Interviewer: How does a binder cover a greasy patch of helices while accommodating the lysines and arginines around it? That is the problem posed by this DUF393 domain-containing protein from Nosocomiicoccus.

The target is: MKKVLVYDGECQLCNRFVNFAVKMNKNNDLYVTDFNSQWIKDLTFQVNSNHVSYISKHKVYEKSDAVLHYLVDANDYFKPLLVTKLIPRKLRNSLYDYVAKNRHKYNKKCTVKSVKFYQMYLK

The starting minibinder is: LFELFKNYLTFAIRKTLKDNYDEEIKKKREETGDEEAVEALKKYLEENYEKDVKEDVEDFIFFYMVYLN

Computed backbone of the complex, before any changes:
Amino acid sequence: MKKVLVYDGECQLCNRFVNFAVKMNKNNDLYVTDFNSQWIKDLTFQVNSNHVSYISKHKVYEKSDAVLHYLVDANDYFKPLLVTKLIPRKLRNSLYDYVAKNRHKYNKKCTVKSVKFYQMYLK
Amino acid sequence: LFELFKNYLTFAIRKTLKDNYDEEIKKKREETGDEEAVEALKKYLEENYEKDVKEDVEDFIFFYMVYLN
């Protein structure tokens, strides 16, 4: 059964994440699509278009859960990241402060799609 | 504690990229059978490895924290 990450193809940050996730992926059952695809239009159930979603085995993960579970399913090296669901607020705030300090680096304008991305994309 | 988390993340990304490069090299060899083309790809990937690791670590931290709220 295909496991699909659904994202907003017009969102630059979402595209950067998808490029990263495709690069990290070692699971042939994982795919990506955007909200404008025919695949989404053919679904028998609705998926929320306001955030990223991950459809896995009849379960739909949303937002940060979608990001985390997709990466964990994509690559076994990321499975320890599941503990971040239990990480105390103090540690999470420390990670956020690190990211905020480097925010300017993440405002890159363009992402390049790989061959692997097109192989994983559901039209 | 934070440093340990970042170090593990960097390790996971490094191992994954190395595995991906090995797979690309194997695939190139199978598709072409041209050892000169394989060596060129291998050299290219080796030259960009540390840059790719650094960029991927920074991208993941930023994206994950943005979506955690």
């Amino acid at each position: 059964m295909k496991k699909v990450l659904v994202y907003d193809g017009e969102c630059q940050l979402c595209n950067r994440f998808v490029n990263f996730a495709v690069k990290m992926n070692k699971n042939n059952d994982l795919y990506v699509t955007d909200f404008n695809s025919q695949w989404i239009k053919d679904l028998t159930f609705q998926v929320n278009s306001n955030h990223v979603s991950y459809i896995s085995k009849h379960k739909v993960y949303e937002k940060s859960d979608a990001v985390l579970h997709y990466l964990v399913d994509a690559n076994d090296y990321f499975k320890p990241l599941l503990v971040t669901k239990l990480i105390p607020r103090k540690l999470r705030n420390s990670l956020y402060d690190y990211v905020a300090k480097n925010r300017h680096k993440y405002n890159k304008k363009c992402t390049v799609k790989s061959v692997k991305f097109y192989q994983m994309y559901l039209k | 504690l934070f440093e340990l988390f970042k170090n593990y993340l960097t390790f996971a990304i490094r191992k994954t990229l190395k595995d991906n490069y090995d797979e690309e090299i194997k695939k190139k060899r199978e598709e072409t059978g041209d050892e000169e083309a394989v060596e060129a790809l291998k050299k290219y990937l080796e030259e960009n490895y540390e840059k790719d690791v650094k960029e991927d670590v920074e991208d993941f931290i930023f994206f994950y924290m943005v979506y955690l709220n």

Designer: It lays two helices across the site. Every structure and change in binding discussed here is predicted, not measured.

Interviewer: Tell me whether L17I with Y67I affects binding.

Designer: It doesn't appear to in the prediction. On the binder's first helix, Ile17 loses the target's Met24 and only grazes Lys23. On the second, Ile67 keeps the target's Val67 but loses Val52 and Ser64. Those lost contacts seem dispensable, and the start remains the running best.

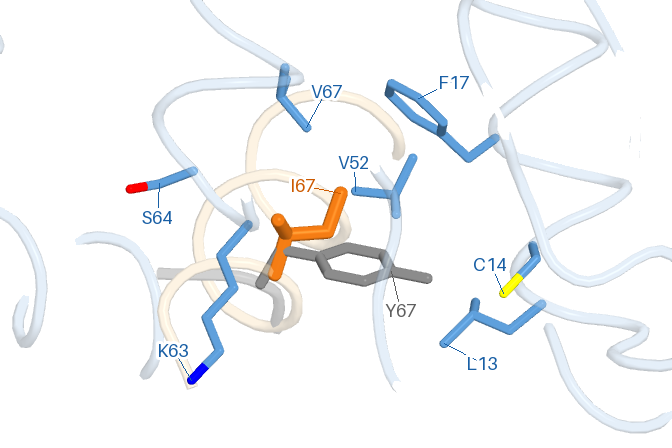
Y67I, old side chain gray and new orange, with the target's Val52, Ser64 and Val67 in blue. These views use one predicted model apiece and draw its polar contacts as dashes; the text counts only contacts that most of the models share.

Interviewer: Would D19E be considered an affinity-maturing change?

Designer: No, predicted affinity stays flat. Either acid on the first helix pairs with the target's Lys26, and glutamate's added hydrogen bond to Tyr77 brings no evident benefit.

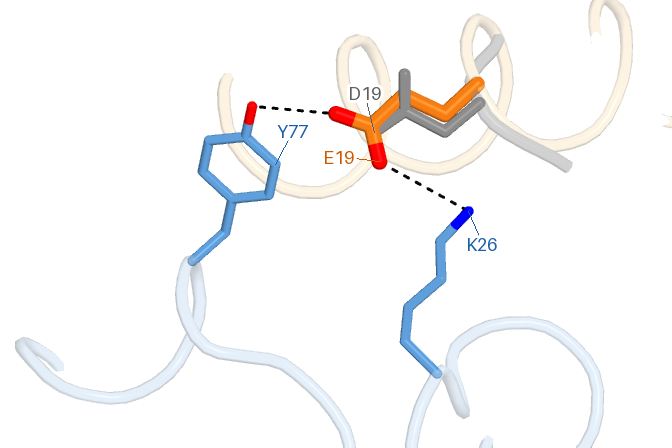
D19E beside the target's Lys26 and Tyr77.

Interviewer: What happens to affinity with L17Y, E58K and F62Y?

Designer: Modelled affinity holds steady. Tyr17 keeps leucine's contacts. On the second helix, Lys58 gives up glutamate's links to the target's Lys105 and Tyr106, while Tyr62 loses the target's Leu13.

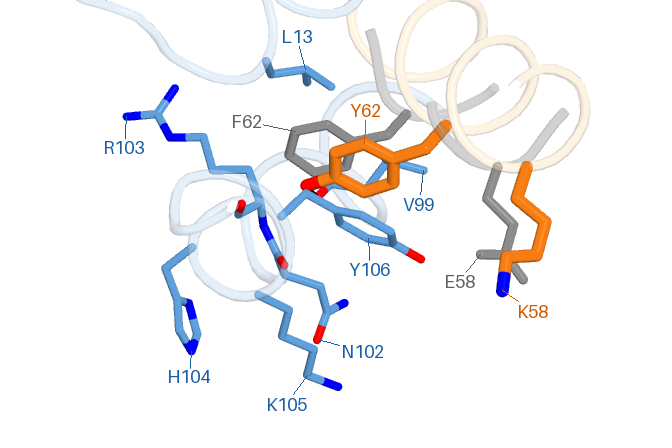
F62Y and E58K near the target's Leu13, Lys105 and Tyr106.

Interviewer: I'm tempted to drop F63I. Would I miss a better binder?

Designer: No, it is predicted to bind about the same. This second-helix isoleucine still meets the target's Leu13 and Phe17 and adds Arg16, so a ring seems unnecessary.

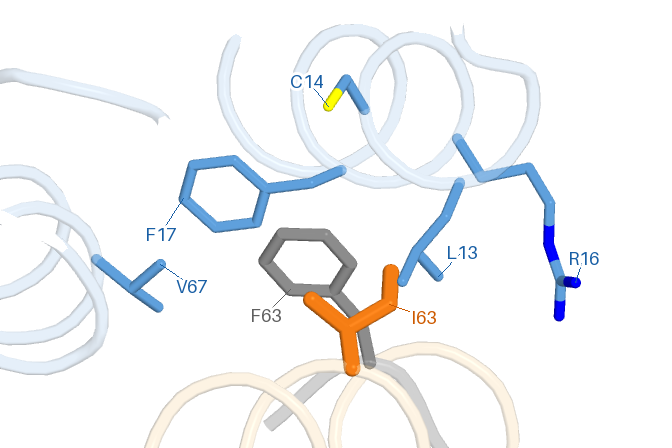
F63I with the target's Leu13, Arg16 and Phe17.

Interviewer: Tell me whether Y67F makes a difference.

Designer: Computed binding hardly moves. Without its hydroxyl, the ring trades the target's Val52 for Phe17 and stays against Val67, while the backbone hydrogen-bonds to Ser64.

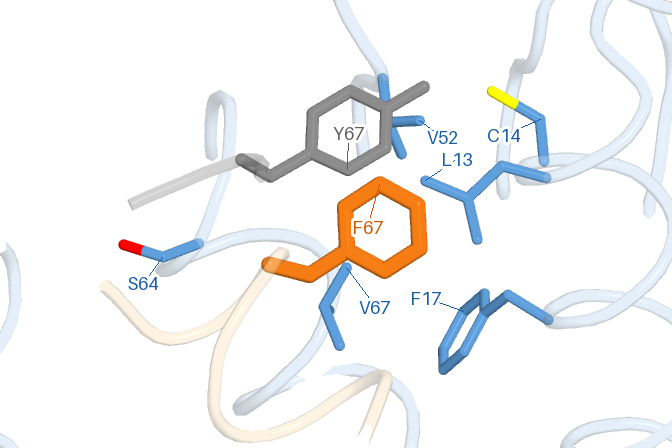
Y67F among the target's Phe17, Val52, Ser64 and Val67.

Interviewer: Would L1V with F2Y mature affinity?

Designer: No, predicted affinity is level. At the binder's amino terminus, both positions let go of the target's Leu91, though Tyr2 still covers the target's Leu95. Nothing is carried forward.

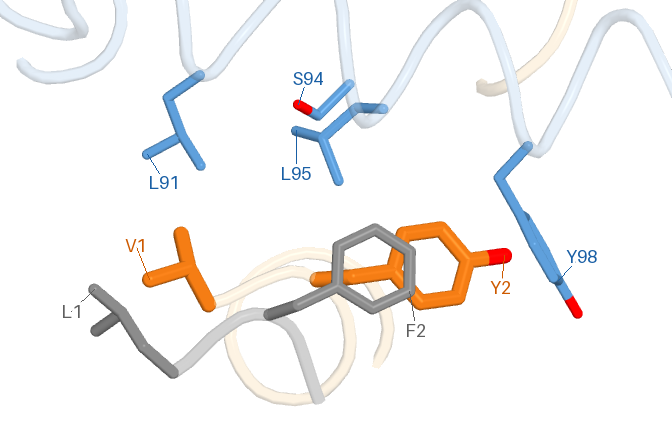
F2Y and L1V near the target's Leu91 and Leu95.

Interviewer: What happens when D59E and F60M go in?

Designer: Predicted affinity rises, making this candidate the running best. On the second helix, Glu59 keeps the salt bridge to the target's Arg16, and its longer chain lies against Arg16 and Phe20. Flexible Met60 retains the target's Phe20, Leu71 and Leu81 and adds Phe78. Closer fit may explain the gain, but neither change is isolated.

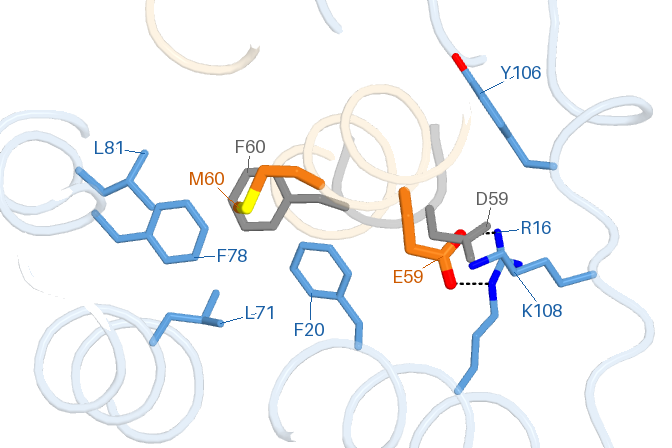
F60M and D59E with the target's Arg16, Phe20 and Phe78.

Interviewer: Would dropping E58F mean missing a better binder?

Designer: Yes, keep it; predicted binding improves. Glutamate here touches only the target's Tyr106, whereas phenylalanine also reaches Tyr98, Val99, Asn102 and Arg103. The ring probably buries surface that a charged group covers poorly. It joins the running best.

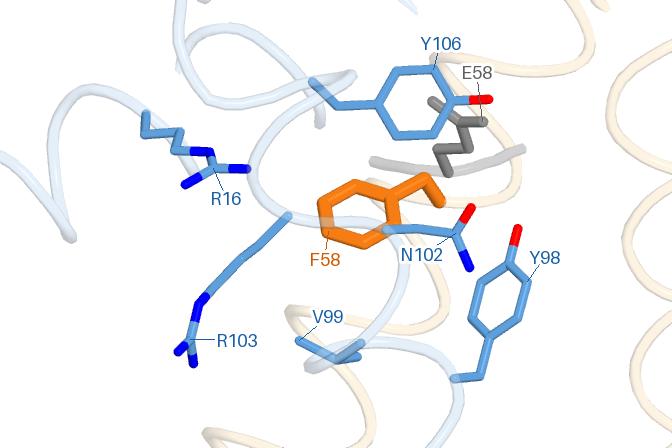
E58F among the target's Tyr98, Val99, Asn102, Arg103 and Tyr106.

Interviewer: Tell me whether D19E matters on this background.

Designer: It doesn't appear to alter modelled binding. The salt bridge to the target's Lys26 persists, and new polar contacts to that lysine from the binder's Asn20 and Glu23 bring no clear advantage.

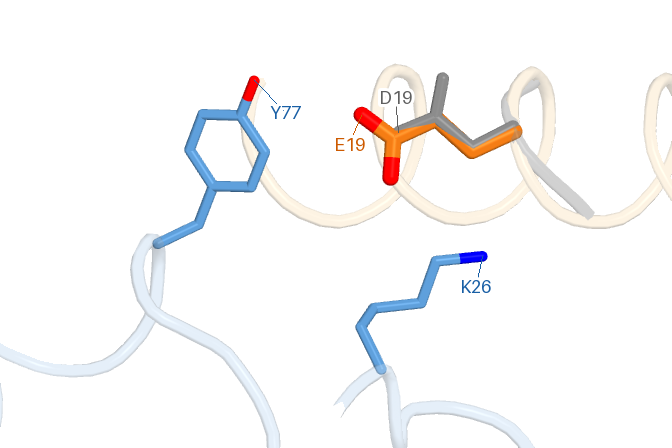
D19E with the target's Lys26 and Tyr77.

Interviewer: Would E55D count as affinity-maturing?

Designer: No, it erodes predicted affinity. The shorter second-helix acid leaves the target's Tyr106 for a salt bridge with Lys105, and the binder's Phe58 and Glu59 lose some packing. The charge pair apparently cannot compensate, so Glu55 stays.

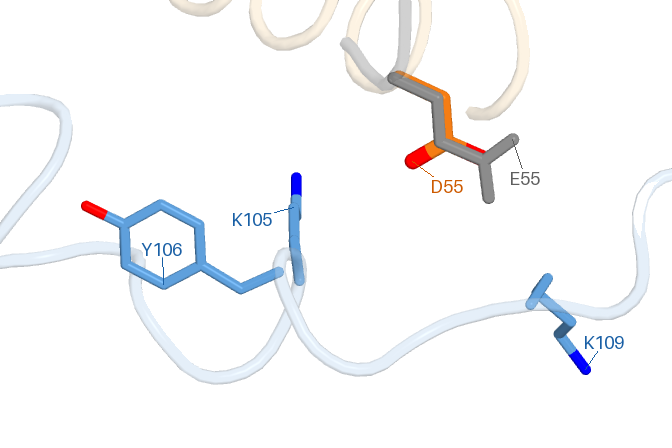
E55D beside the target's Lys105 and Tyr106.

Interviewer: What happens to affinity with I61E?

Designer: Computed affinity falls. This second-helix isoleucine rests on the target's Tyr98; glutamate finds no stable partner, and the binder's Phe2 and Phe5 also lose contacts. Charge probably suits this greasy stretch poorly.

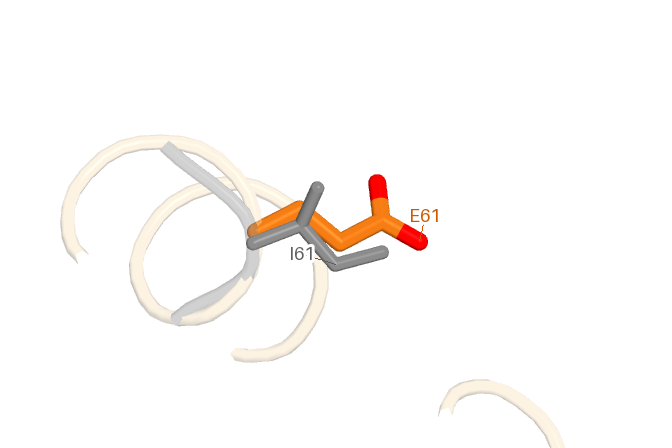
I61E, with the old binder laid onto the new pose.

Interviewer: Suppose I drop the candidate with F58E, I61L and Y67F. Is that a loss?

Designer: No, drop it; predicted binding declines. Glu58 forfeits all the ring's contacts and Leu61 loses the target's Tyr98, while Phe67 keeps tyrosine's partners. I suspect the first two changes, but cannot separate them.

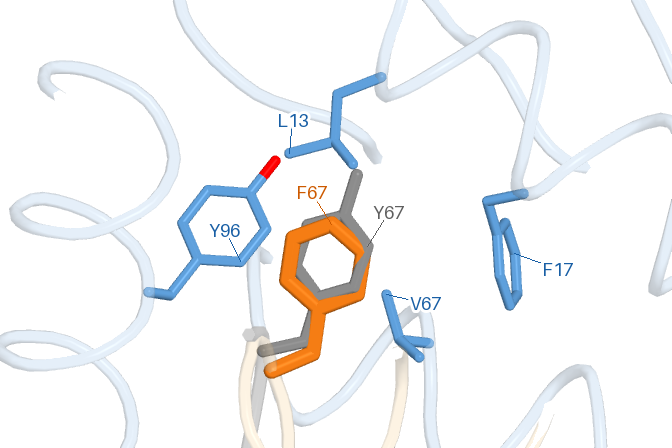
Y67F near the target's Leu13, Phe17 and Val67, with the old binder laid onto the new pose.

Interviewer: Tell me whether L1Q affects binding.

Designer: It seems to: predicted binding improves, and Gln1 enters the running best. It only brushes the target's Leu91, which leucine lies against, so local contacts don't explain the gain. Elsewhere, Ile61 gains the target's Leu95, and Asn69 hydrogen-bonds to the target's Arg92.

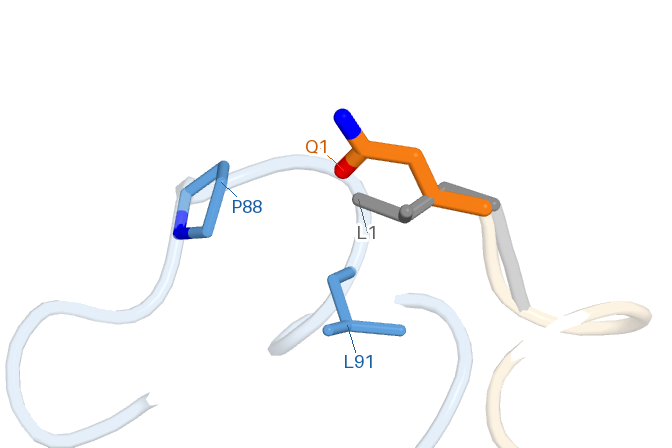
L1Q beside the target's Pro88 and Leu91.

Interviewer: Would K54E, D56N and M65A together mature affinity?

Designer: No, expected affinity stays flat. Along the second helix, Glu54 nearly loses the target's Tyr106. Asn56 gives up the salt bridge to the target's Lys23 but adds Met24. Ala65 loses the target's Val99 while keeping Leu95 and Tyr96. Gains and losses may cancel, and none of these changes is kept.

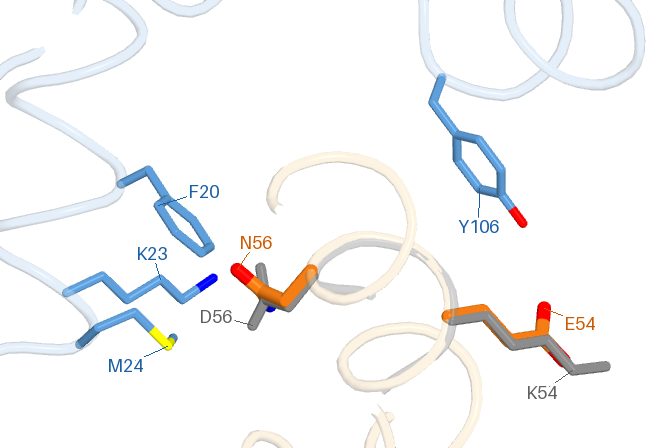
D56N and K54E with the target's Lys23, Met24 and Tyr106.

Interviewer: What happens with F58S, M60F and N69L?

Designer: Predicted affinity falls sharply. Small, polar Ser58 holds none of phenylalanine's contacts. Phe60 trades the target's Leu71 for Leu81, and terminal Leu69 loses the hydrogen bond to the target's Arg92. The binder's Phe2 loses packing too. Removing the ring at 58 plausibly contributes, though the blame may be shared.

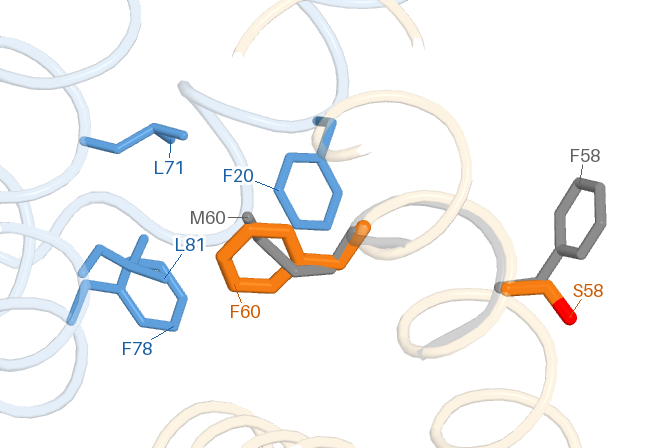
M60F and F58S with the target's Phe20, Leu71, Phe78 and Leu81, the old binder laid onto the new pose.

Interviewer: I'm tempted to drop K54G with D56I. Would I miss anything?

Designer: No, predicted binding is far worse. No reliable bound arrangement emerges, so the new contacts are unknown. Glycine may loosen the helix where lysine meets the target's Tyr106, and isoleucine cannot replace aspartate's pairing with Lys23. Yet the candidate with Asn56 tolerates losing that bridge, so charge alone is an unlikely explanation.

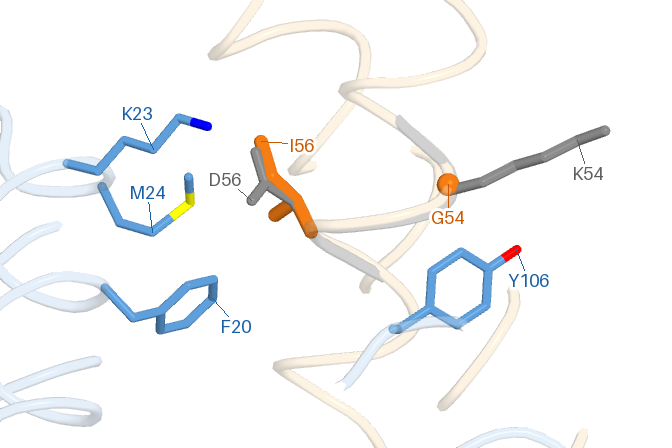
D56I and K54G laid onto the earlier design's pose, near the target's Phe20, Lys23 and Tyr106.

Interviewer: Tell me whether combining K15H, F63I and Y67F affects binding.

Designer: It seems to: modelled binding improves, and all three enter the running best. First-helix His15 lies on the target's Tyr77, as lysine does. Ile63 keeps the target's Phe17 and Phe20 but leaves Arg16, and Phe67 keeps the target's Leu13, Phe17 and Val67. These contacts don't clearly explain the gain. F63I and Y67F are each neutral in the starting design, but the background now differs, so His15 cannot simply take the credit.

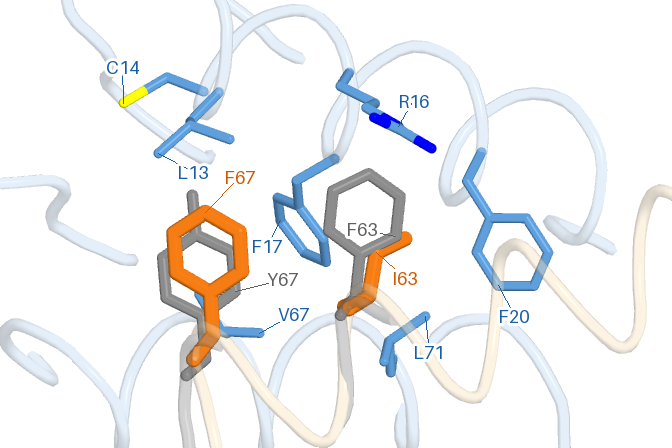
Y67F and F63I among the target's Leu13, Phe17, Phe20 and Val67.

Interviewer: Would M65A alone be affinity-maturing?

Designer: No, computed affinity stays level. Alanine loses the target's Tyr96 but still touches Leu95, suggesting that methionine's length is optional. Met65 remains.

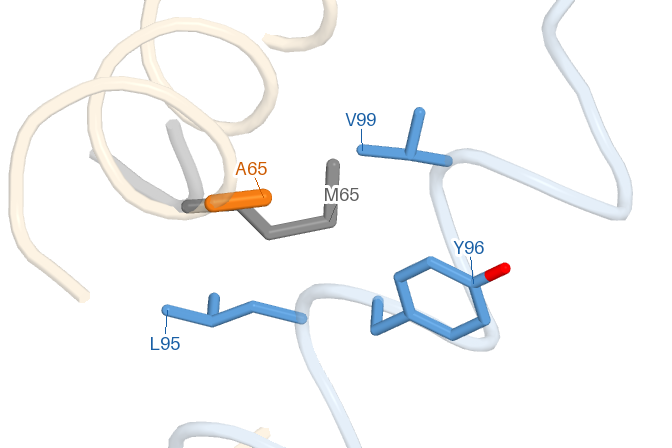
M65A beside the target's Leu95, Tyr96 and Val99.

Interviewer: What happens when F67N is introduced?

Designer: Predicted affinity falls. Asparagine meets the target's Ser64 and Val67 but abandons Leu13 and Phe17, and the binder's neighbouring Leu68 loses its former partners. Since an earlier candidate tolerates isoleucine here, lost hydrophobicity seems a likelier cause than lost aromaticity.

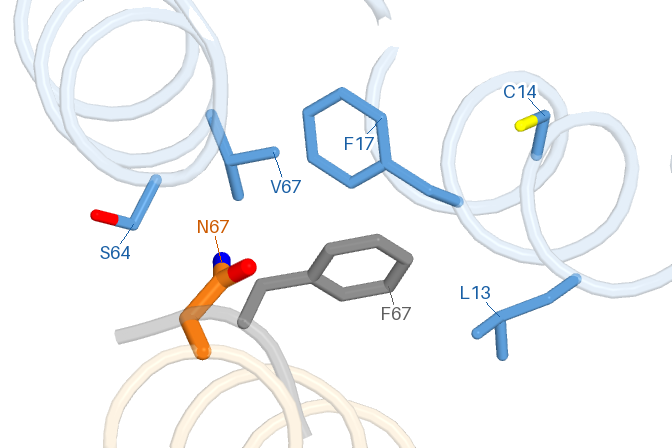
F67N near the target's Leu13, Phe17, Ser64 and Val67.

Interviewer: Which candidate is best overall?

Designer: The one carrying L1Q, K15H, E58F, D59E, F60M, F63I and Y67F. It is predicted to bind far better than the start, with a confidently modelled interface.

Its sequence is: QFELFKNYLTFAIRHTLKDNYDEEIKKKREETGDEEAVEALKKYLEENYEKDVKEDVFEMIFIYMVFLN

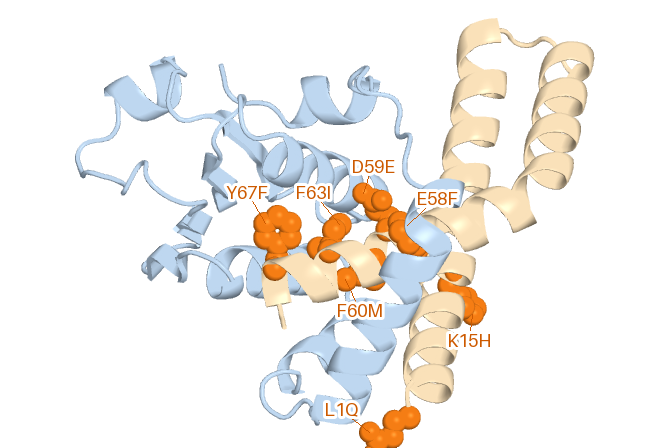
The final complex, target pale blue and binder pale orange, with side chains that differ from the start as orange spheres.

Interviewer: So what does this target want from a binder?

Designer: The predictions favor broad hydrophobic coverage from the second helix. That means an aromatic ring at 58 against the target's Tyr98, Val99 and Tyr106, isoleucine at 61 by the target's Leu95 and Tyr98, and nonpolar side chains at 60, 63 and 67 around the target's Phe17 and Phe20. On the first helix, Phe2 and Phe5 cover the target's Leu95, while Tyr8, Phe11, Ala12 and His15 surround the target's Tyr77.

Binder acids at 19, 56 and 59 meet the target's Lys26, Lys23 and Arg16, respectively, though extra salt bridges bring no dependable gain. The predictions also favor glutamine over leucine at 1 and glutamate over aspartate at 55. They argue against an acid at 61, a small polar residue at 67, combinations that remove the ring at 58, and pairing glycine at 54 with isoleucine at 56.